# Tuning a helical minibinder against a DUF1877 family protein

The target is a DUF1877 family protein, or possibly one domain of it. The binding site spans helices and loops, with aromatic patches set among polar and charged side chains.

Target sequence: MKINFEVKFVSGLVGSLNIQIIPLDLTRNNDCVGSIAIDEVAFSLVENFFNRNKEKFFHWGITFINSENLKDIIKDLHELHSFINQLDTYDKTLKLIFKEETELFASNFSFFKPQALNMIIEITKFLEKAENEYDGITLLGV

Starting binder, 66 residues: MKTIKEQLEEAMQELSFLNGKEFHVNFGKGSSQEEKEEVEKEYEKEAEVLEDLIEELRDQLKEENQ

Predicted starting complex, target first:
């Protein structure tokens, strides 16, 4: 029961248990460009921002999110970062969607806080670049 | 008949939707106190059931993949 908040920069398709964010519409392109991969448990801290009514995140599937819809996701990530950054202790609104890992995160909040903040910053920076340079992103589940 | 993966995906999406509602009312401007209380009540009622279901399905999926 470990939580791995590492954001890995990769240049190909990554195997199981990772969520991959690719800065283009993979359904219309053949190439894999530089992308990021995050463990699915760690990604679950922020996955609700990608699971909106029009753009649903699928753990076993492919989801394209256009640049317009990235603006709201980026805003939510900034708000979450600010919220976590000011916390001295765990707040119950911080959910990893998985009960055991949420309990582990809560019990060890001071250890995980800087790691979660770093994950959120790295995802946010990547999305901001993708919003500016591409038509959107592809979320590739397992 | 739904597979374990399909059931798990649905449960995770439902809980993710509830988590999004809670985030929005806590950090969104313009949410009334009544709206915040209603969302919190729904969350308290529903979330633990979904969390327990997700953990059960994860265990079943691990067993299936042995």
């Amino acid at each position: 029961m470990k939580i791995n908040f590492e954001v890995k920069f990769v240049s190909g398709l990554v195997g199981s248990l990772n969520i991959q964010i690719i800065p283009l519409d993979l359904t219309r392109n053949n190439d894999c460009v530089g992308s990021i991969a995050i463990d699915e448990v760690a990604f679950s801290l922020v996955e609700n921002f990608f699971n909106r009514n029009k753009e649903k995140f699928f753990h076993w599937g492919i989801t394209f999110i256009n640049s317009e819809n990235l603006k709201d996701i980026i805003k939510d990530l900034h708000e979450l970062h600010s919220f976590i950054n000011q916390l001295d202790t765990y707040d119950k609104t911080l959910k990893l969607i998985f009960k055991e890992e949420t309990e582990l995160f809560a019990s060890n909040f001071s250890f995980f806080k800087p790691q979660a903040l770093n994950m959120i910053i790295e995802i946010t920076k990547f999305l901001e670049k993708a919003e500016n340079e591409y038509d959107g992103i592809t979320l590739l589940g397992v | 008949m739904k597979t374990i993966k399909e059931q798990l995906e649905e449960a995770m999406q439902e809980l993710s939707f509830l988590n999004g509602k809670e985030f929005h009312v806590n950090f969104g401007k313009g949410s009334s106190q009544e709206e915040k209380e209603e969302v919190e009540k729904e969350y308290e009622k529903e979330a633990e059931v979904l969390e327990d279901l997700i953990e059960e399905l994860r265990d079943q999926l691990k067993e299936e993949n042995q």

The binder's first helix runs from target W60, past N51, to F49 and F83. Its second helix faces target K92, K95, F98 and K99. All structures and binding outcomes here come from computational prediction, with nothing measured. Each variant is compared with the reference, meaning the best design so far, and every swap is in the binder.

## 1. E40I/Y43R

With E40I/Y43R, predicted affinity decreases sharply. In the reference's second helix, E40 forms a salt bridge with target K92, and Y43 rests against target K95. The variant cannot be placed reliably, but removing an acid and adding a positive charge beside two lysines plausibly turns attraction into repulsion.

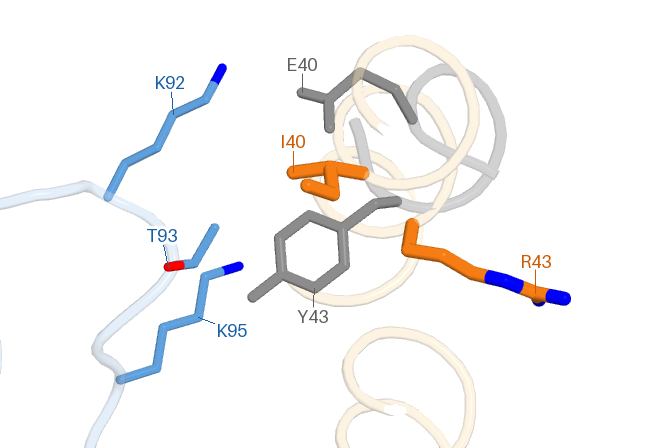
E40I and Y43R beside target K92, T93 and K95, with old side chains gray, new ones orange and target residues blue. Here and below, any dashes link polar atoms that lie close in one sampled model; the text goes by what most predictions agree on, which may be fewer bonds.

## 2. F23I/R58I

F23I/R58I is predicted to bind far more weakly. Binder F23 nestles among target F49, D76, E79 and L80, while binder R58 touches F98 and pairs with E101. No dependable complex emerges. Isoleucine offers neither the broad ring nor the charge, so either loss could be responsible.

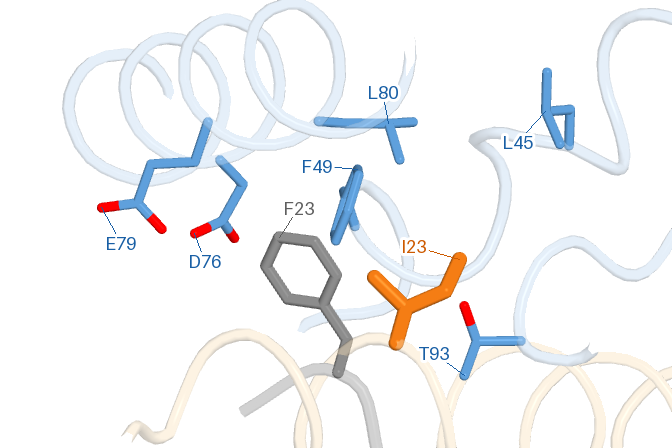
F23I among target F49, D76, E79 and L80.

## 3. S16V/F17L

S16V/F17L is predicted to be harmful. Midway along the first helix, S16 hydrogen-bonds to target N51. Valine, lacking a hydroxyl, simply sits against target E47 and N48. Binder L17 meets N51 more fully than F17 did, but binder L8 and E9 lose contacts along target F58 to W60. The added packing apparently cannot repay these losses.

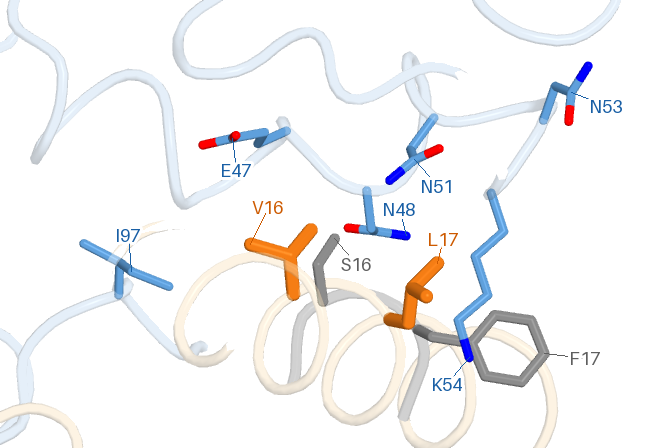
S16V and F17L near target E47, N48, N51 and N53.

## 4. R58K/L61H

R58K/L61H brings a large decrease in predicted affinity. Late in the second helix, R58 contacts target F98 and E101, and L61 leans on target W60. Lysine keeps the charge with less reach, and histidine is more polar than leucine. Either might fit this aromatic area poorly, though the variant's placement is too uncertain to tell.

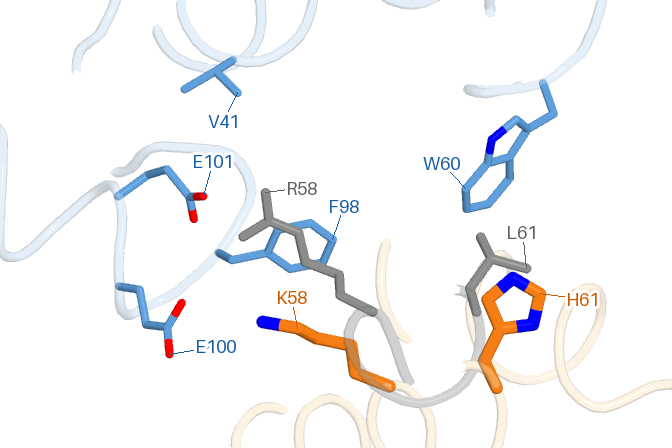
R58K and L61H with target W60, F98 and E101.

## 5. L15A/Y43F/I54N

Much weaker binding is predicted for L15A/Y43F/I54N. Binder L15, Y43 and I54 cover target I97, K95 and F98, respectively, and the new contacts are unresolved. Shrinking one hydrophobic side chain and making another polar could uncover the I97/F98 patch, although the lost tyrosine hydroxyl may also matter.

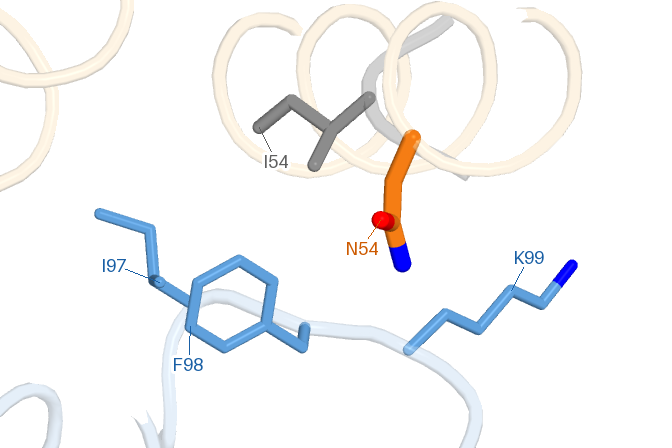
I54N, laid onto the reference pose, beside target I97, F98 and K99.

## 6. K5N/E9F/L15S

K5N/E9F/L15S is predicted to be very harmful. Early in the first helix, K5 lies against target W60, and E9 hydrogen-bonds to the backbone of target H59 and W60. Phenylalanine cannot make those bonds, and serine offers target I97 little of leucine's surface. Without a trustworthy pose, these remain possible explanations.

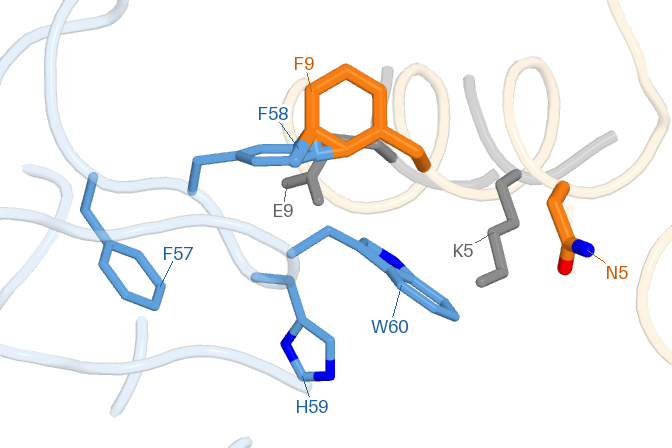
K5N and E9F along target F57, F58, H59 and W60.

## 7. N19D/F27K

Predicted affinity falls steeply with N19D/F27K. In the reference, binder N19 touches target K95, and binder F27 meets target F83. The variant finds no convincing arrangement. A charged lysine seems a poor partner for the F83 ring, but its effect cannot be separated from the aspartate's.

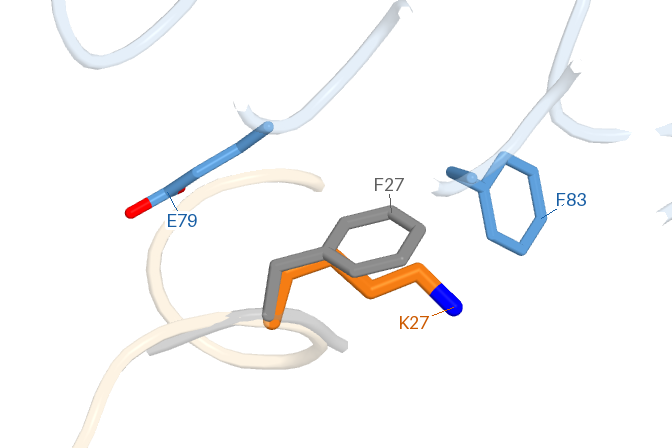
F27K next to target E79 and F83.

## 8. E9D/E55A

E9D/E55A is predicted to be harmless, but offers no clear gain and is not kept. The shorter binder D9 still contacts target F58 and W60 and bonds to the H59 backbone. Binder A55 gives up a hydrogen bond to the target K99 backbone, yet also removes an acid near target E100 and E101. Reduced repulsion may offset the lost bonds.

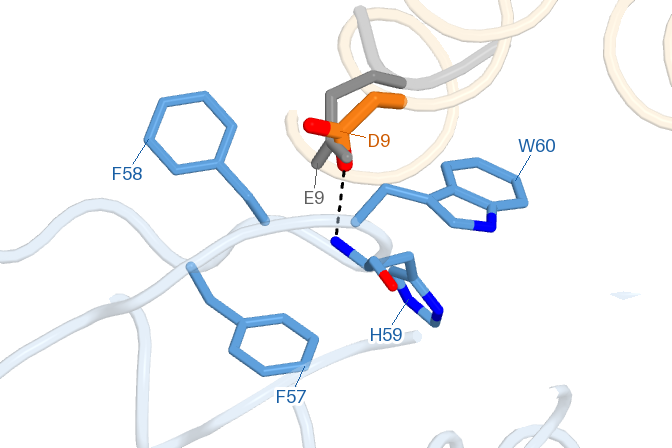
E9D beside target F58, H59 and W60.

## 9. G20T/F27I

G20T/F27I is predicted to bind far more tightly and becomes the reference. Binder G20 only grazes target N48, whereas threonine hydrogen-bonds to its side chain and backbone and rests against target F49. Binder I27 preserves the contact with target F83. Elsewhere, binder Q13 gains packing, while M12 and L15 lose touch with target F98 and I97. Threonine's new bonds are an appealing explanation, but neither swap is tested alone.

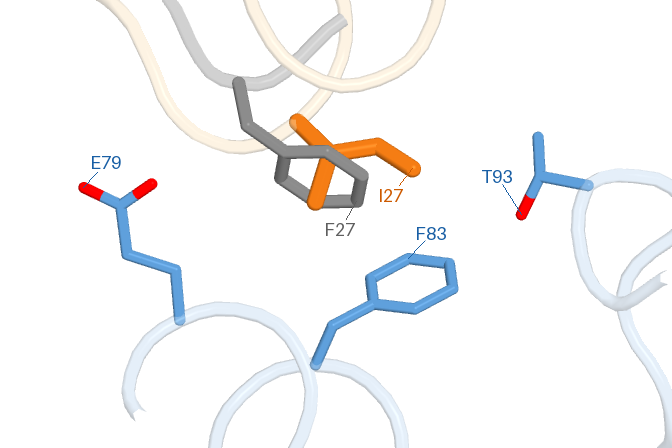
F27I with target E79, F83 and T93.

## 10. L8M/N19L/N26V

Predicted affinity increases with L8M/N19L/N26V, and all three swaps carry forward into the new reference. Binder M8 stays against target W60. Binder L19 spans target N48 and K95, where the preceding reference's asparagine meets only N48. Binder V26 brings an idle position onto target F83 and T93.

The contacts with target I97 and F98 return, although binder E40 loses its salt bridge. Broader hydrophobic coverage along the first helix probably accounts for the gain.

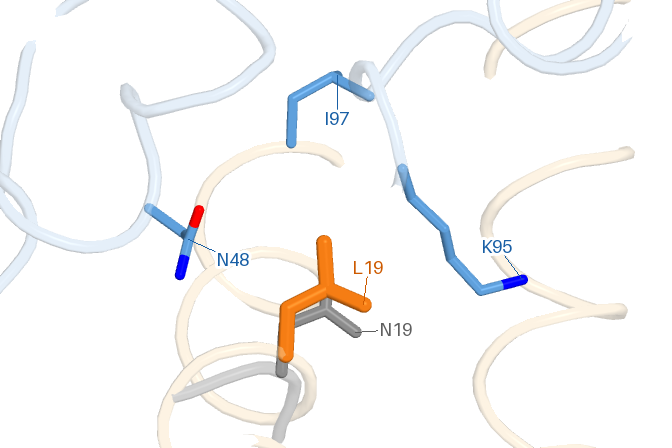
N19L near target N48, K95 and I97.

## 11. L19F/H24W/K36L

L19F/H24W/K36L is predicted to be strongly harmful. Binder L19 fits against target N48 and K95, H24 hydrogen-bonds to target D76, and K36 has no lasting target contact. Bulkier rings at 19 and 24 may crowd the interface or break that bond, though there is no reliable structure to check.

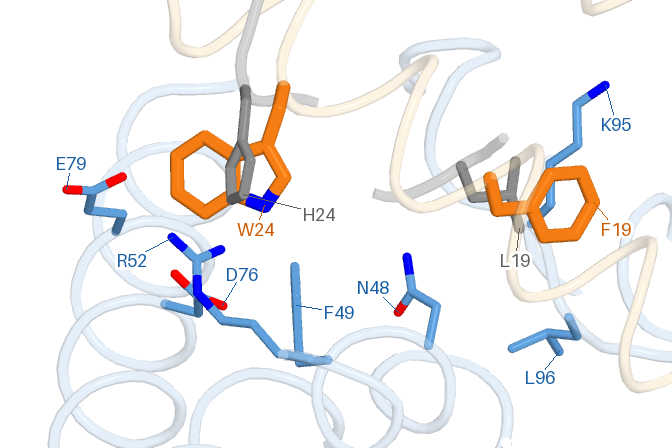
L19F and H24W among target N48, F49, D76 and K95.

## 12. K5I/F23L/E55Y

For K5I/F23L/E55Y, predicted affinity decreases greatly. Binder F23 reaches target F49, E79, L80 and F83, but leucine retains only F49. Binder I5 still touches target W60, while Y55 trades target K99 for packing against F98 and a hydrogen bond to E100. Binder M12, L15 and E51 also lose contacts. An underfilled site around position 23 is a likely contributor, though it is not isolated here.

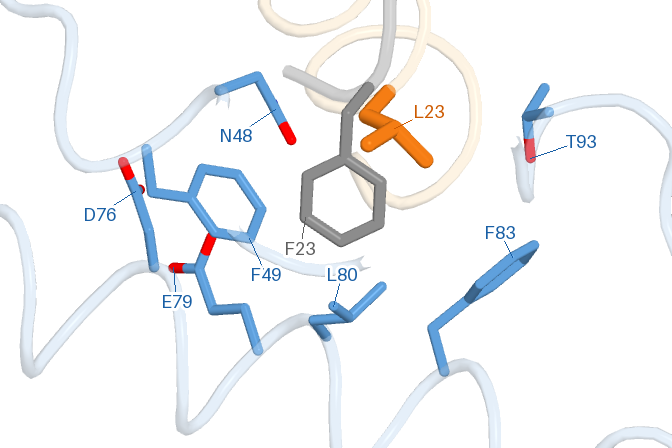
F23L with target F49, E79, L80 and F83.

## 13. E10D/G30A

E10D/G30A is predicted to bind more weakly. Neither position 10 in the binder's first helix nor 30 in its loop holds a steady target contact, before or after. Binder Q13 loses its backbone hydrogen bond to target N51, but the contacts do not really explain the result. Altered backbone preferences are one possibility.

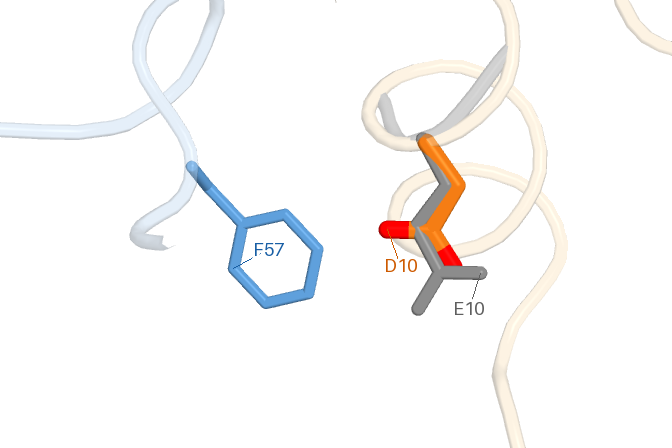
E10D shown with target F57.

## 14. S16E/E51F/E55K

S16E/E51F/E55K causes a steep drop in predicted affinity. The small binder S16 sits against target N48 and N51, where glutamate may be too large. On the second helix, E51 pairs with target K95, and E55 bonds to the target K99 backbone. The new contacts are uncertain, but losing both acids near these lysines could be costly.

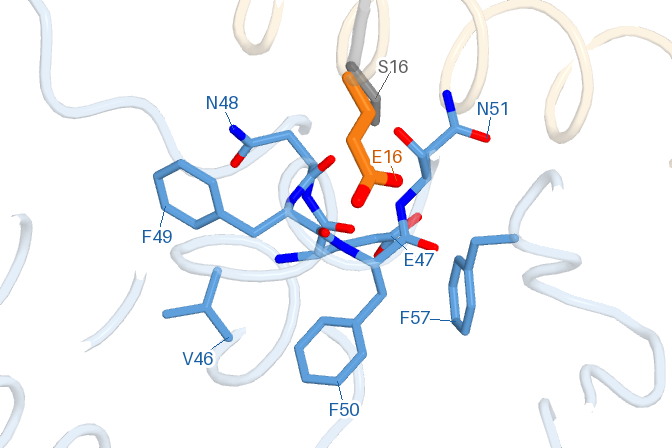
S16E, overlaid on the reference pose, near target E47, N48 and N51.

## 15. Q13Y/K21E

Weaker binding is predicted for Q13Y/K21E. Binder Q13 hydrogen-bonds to the target F57 backbone and, through its own backbone, to target N51. Tyrosine loses both links, instead bonding to the target N53 backbone while touching N51, K54 and K56. Binder position 21 has no persistent contact either way, so the exchange at 13 is the likelier cause.

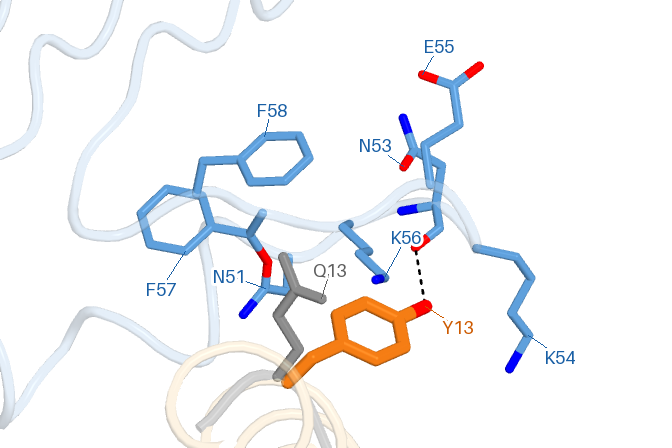
Q13Y among target N51, N53, K54, K56 and F57.

## 16. Q13Y/E38Q

Q13Y/E38Q is predicted to be harmful. Binder Y13 lies against target N51 and K56 without glutamine's hydrogen bonds, and binder T20 loses its packing with target F49. Binder position 38 stays out of steady contact. Seeing the same outcome with a different companion swap strengthens the case against tyrosine at 13.

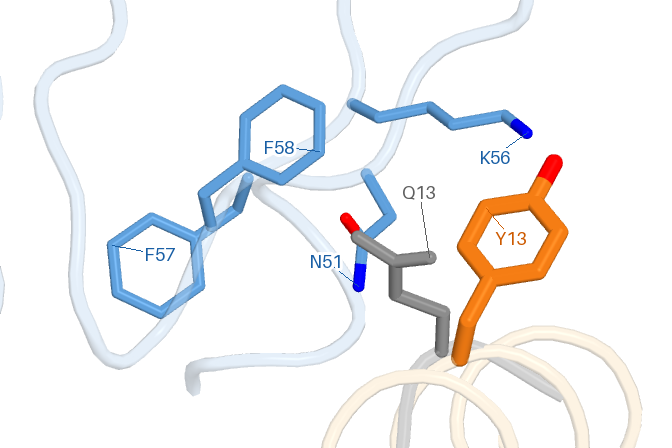
Q13Y beside target N51, K56, F57 and F58.

## What this target wants from a binder

The best design is variant 10, which carries L8M/N19L/G20T/N26V/F27I. It has a confidently modelled interface and is predicted to bind far more tightly than the start.

Final sequence: MKTIKEQMEEAMQELSFLLTKEFHVVIGKGSSQEEKEEVEKEYEKEAEVLEDLIEELRDQLKEENQ

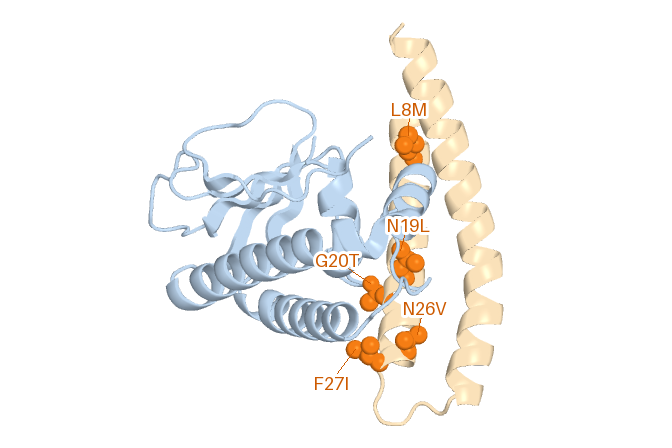
The final complex, with the target pale blue, the binder pale orange and side chains that differ from the start as orange spheres.

The predictions favor a first helix that combines hydrogen bonds with hydrophobic coverage. Binder E9 and Q13 bond to the backbone of the target loop from F57 to W60, and aspartate also appears tolerable at 9. Small polar S16 and T20 suit target N48 and N51, while binder H24 bonds to target D76. For packing, binder M8, M12 and L15 cover target W60, I97 and F98, and binder L19 spans N48 and K95. The target patch around F49 and F83 appears to suit an aromatic ring at binder 23, supported by branched hydrophobic side chains at 26 and 27.

On the second helix, the predictions favor complementary charges: binder E44, E51 and D52 opposite target K92, K95 and K99, and binder R58 opposite target E101.

Because the swaps come in groups, single-position rules remain inferences. With that limit, the predictions argue against shrinking binder L15 or F23, placing large rings at 13, 19 or 24, giving up the small hydroxyl at 16, and adding positive charge beside the target's lysines.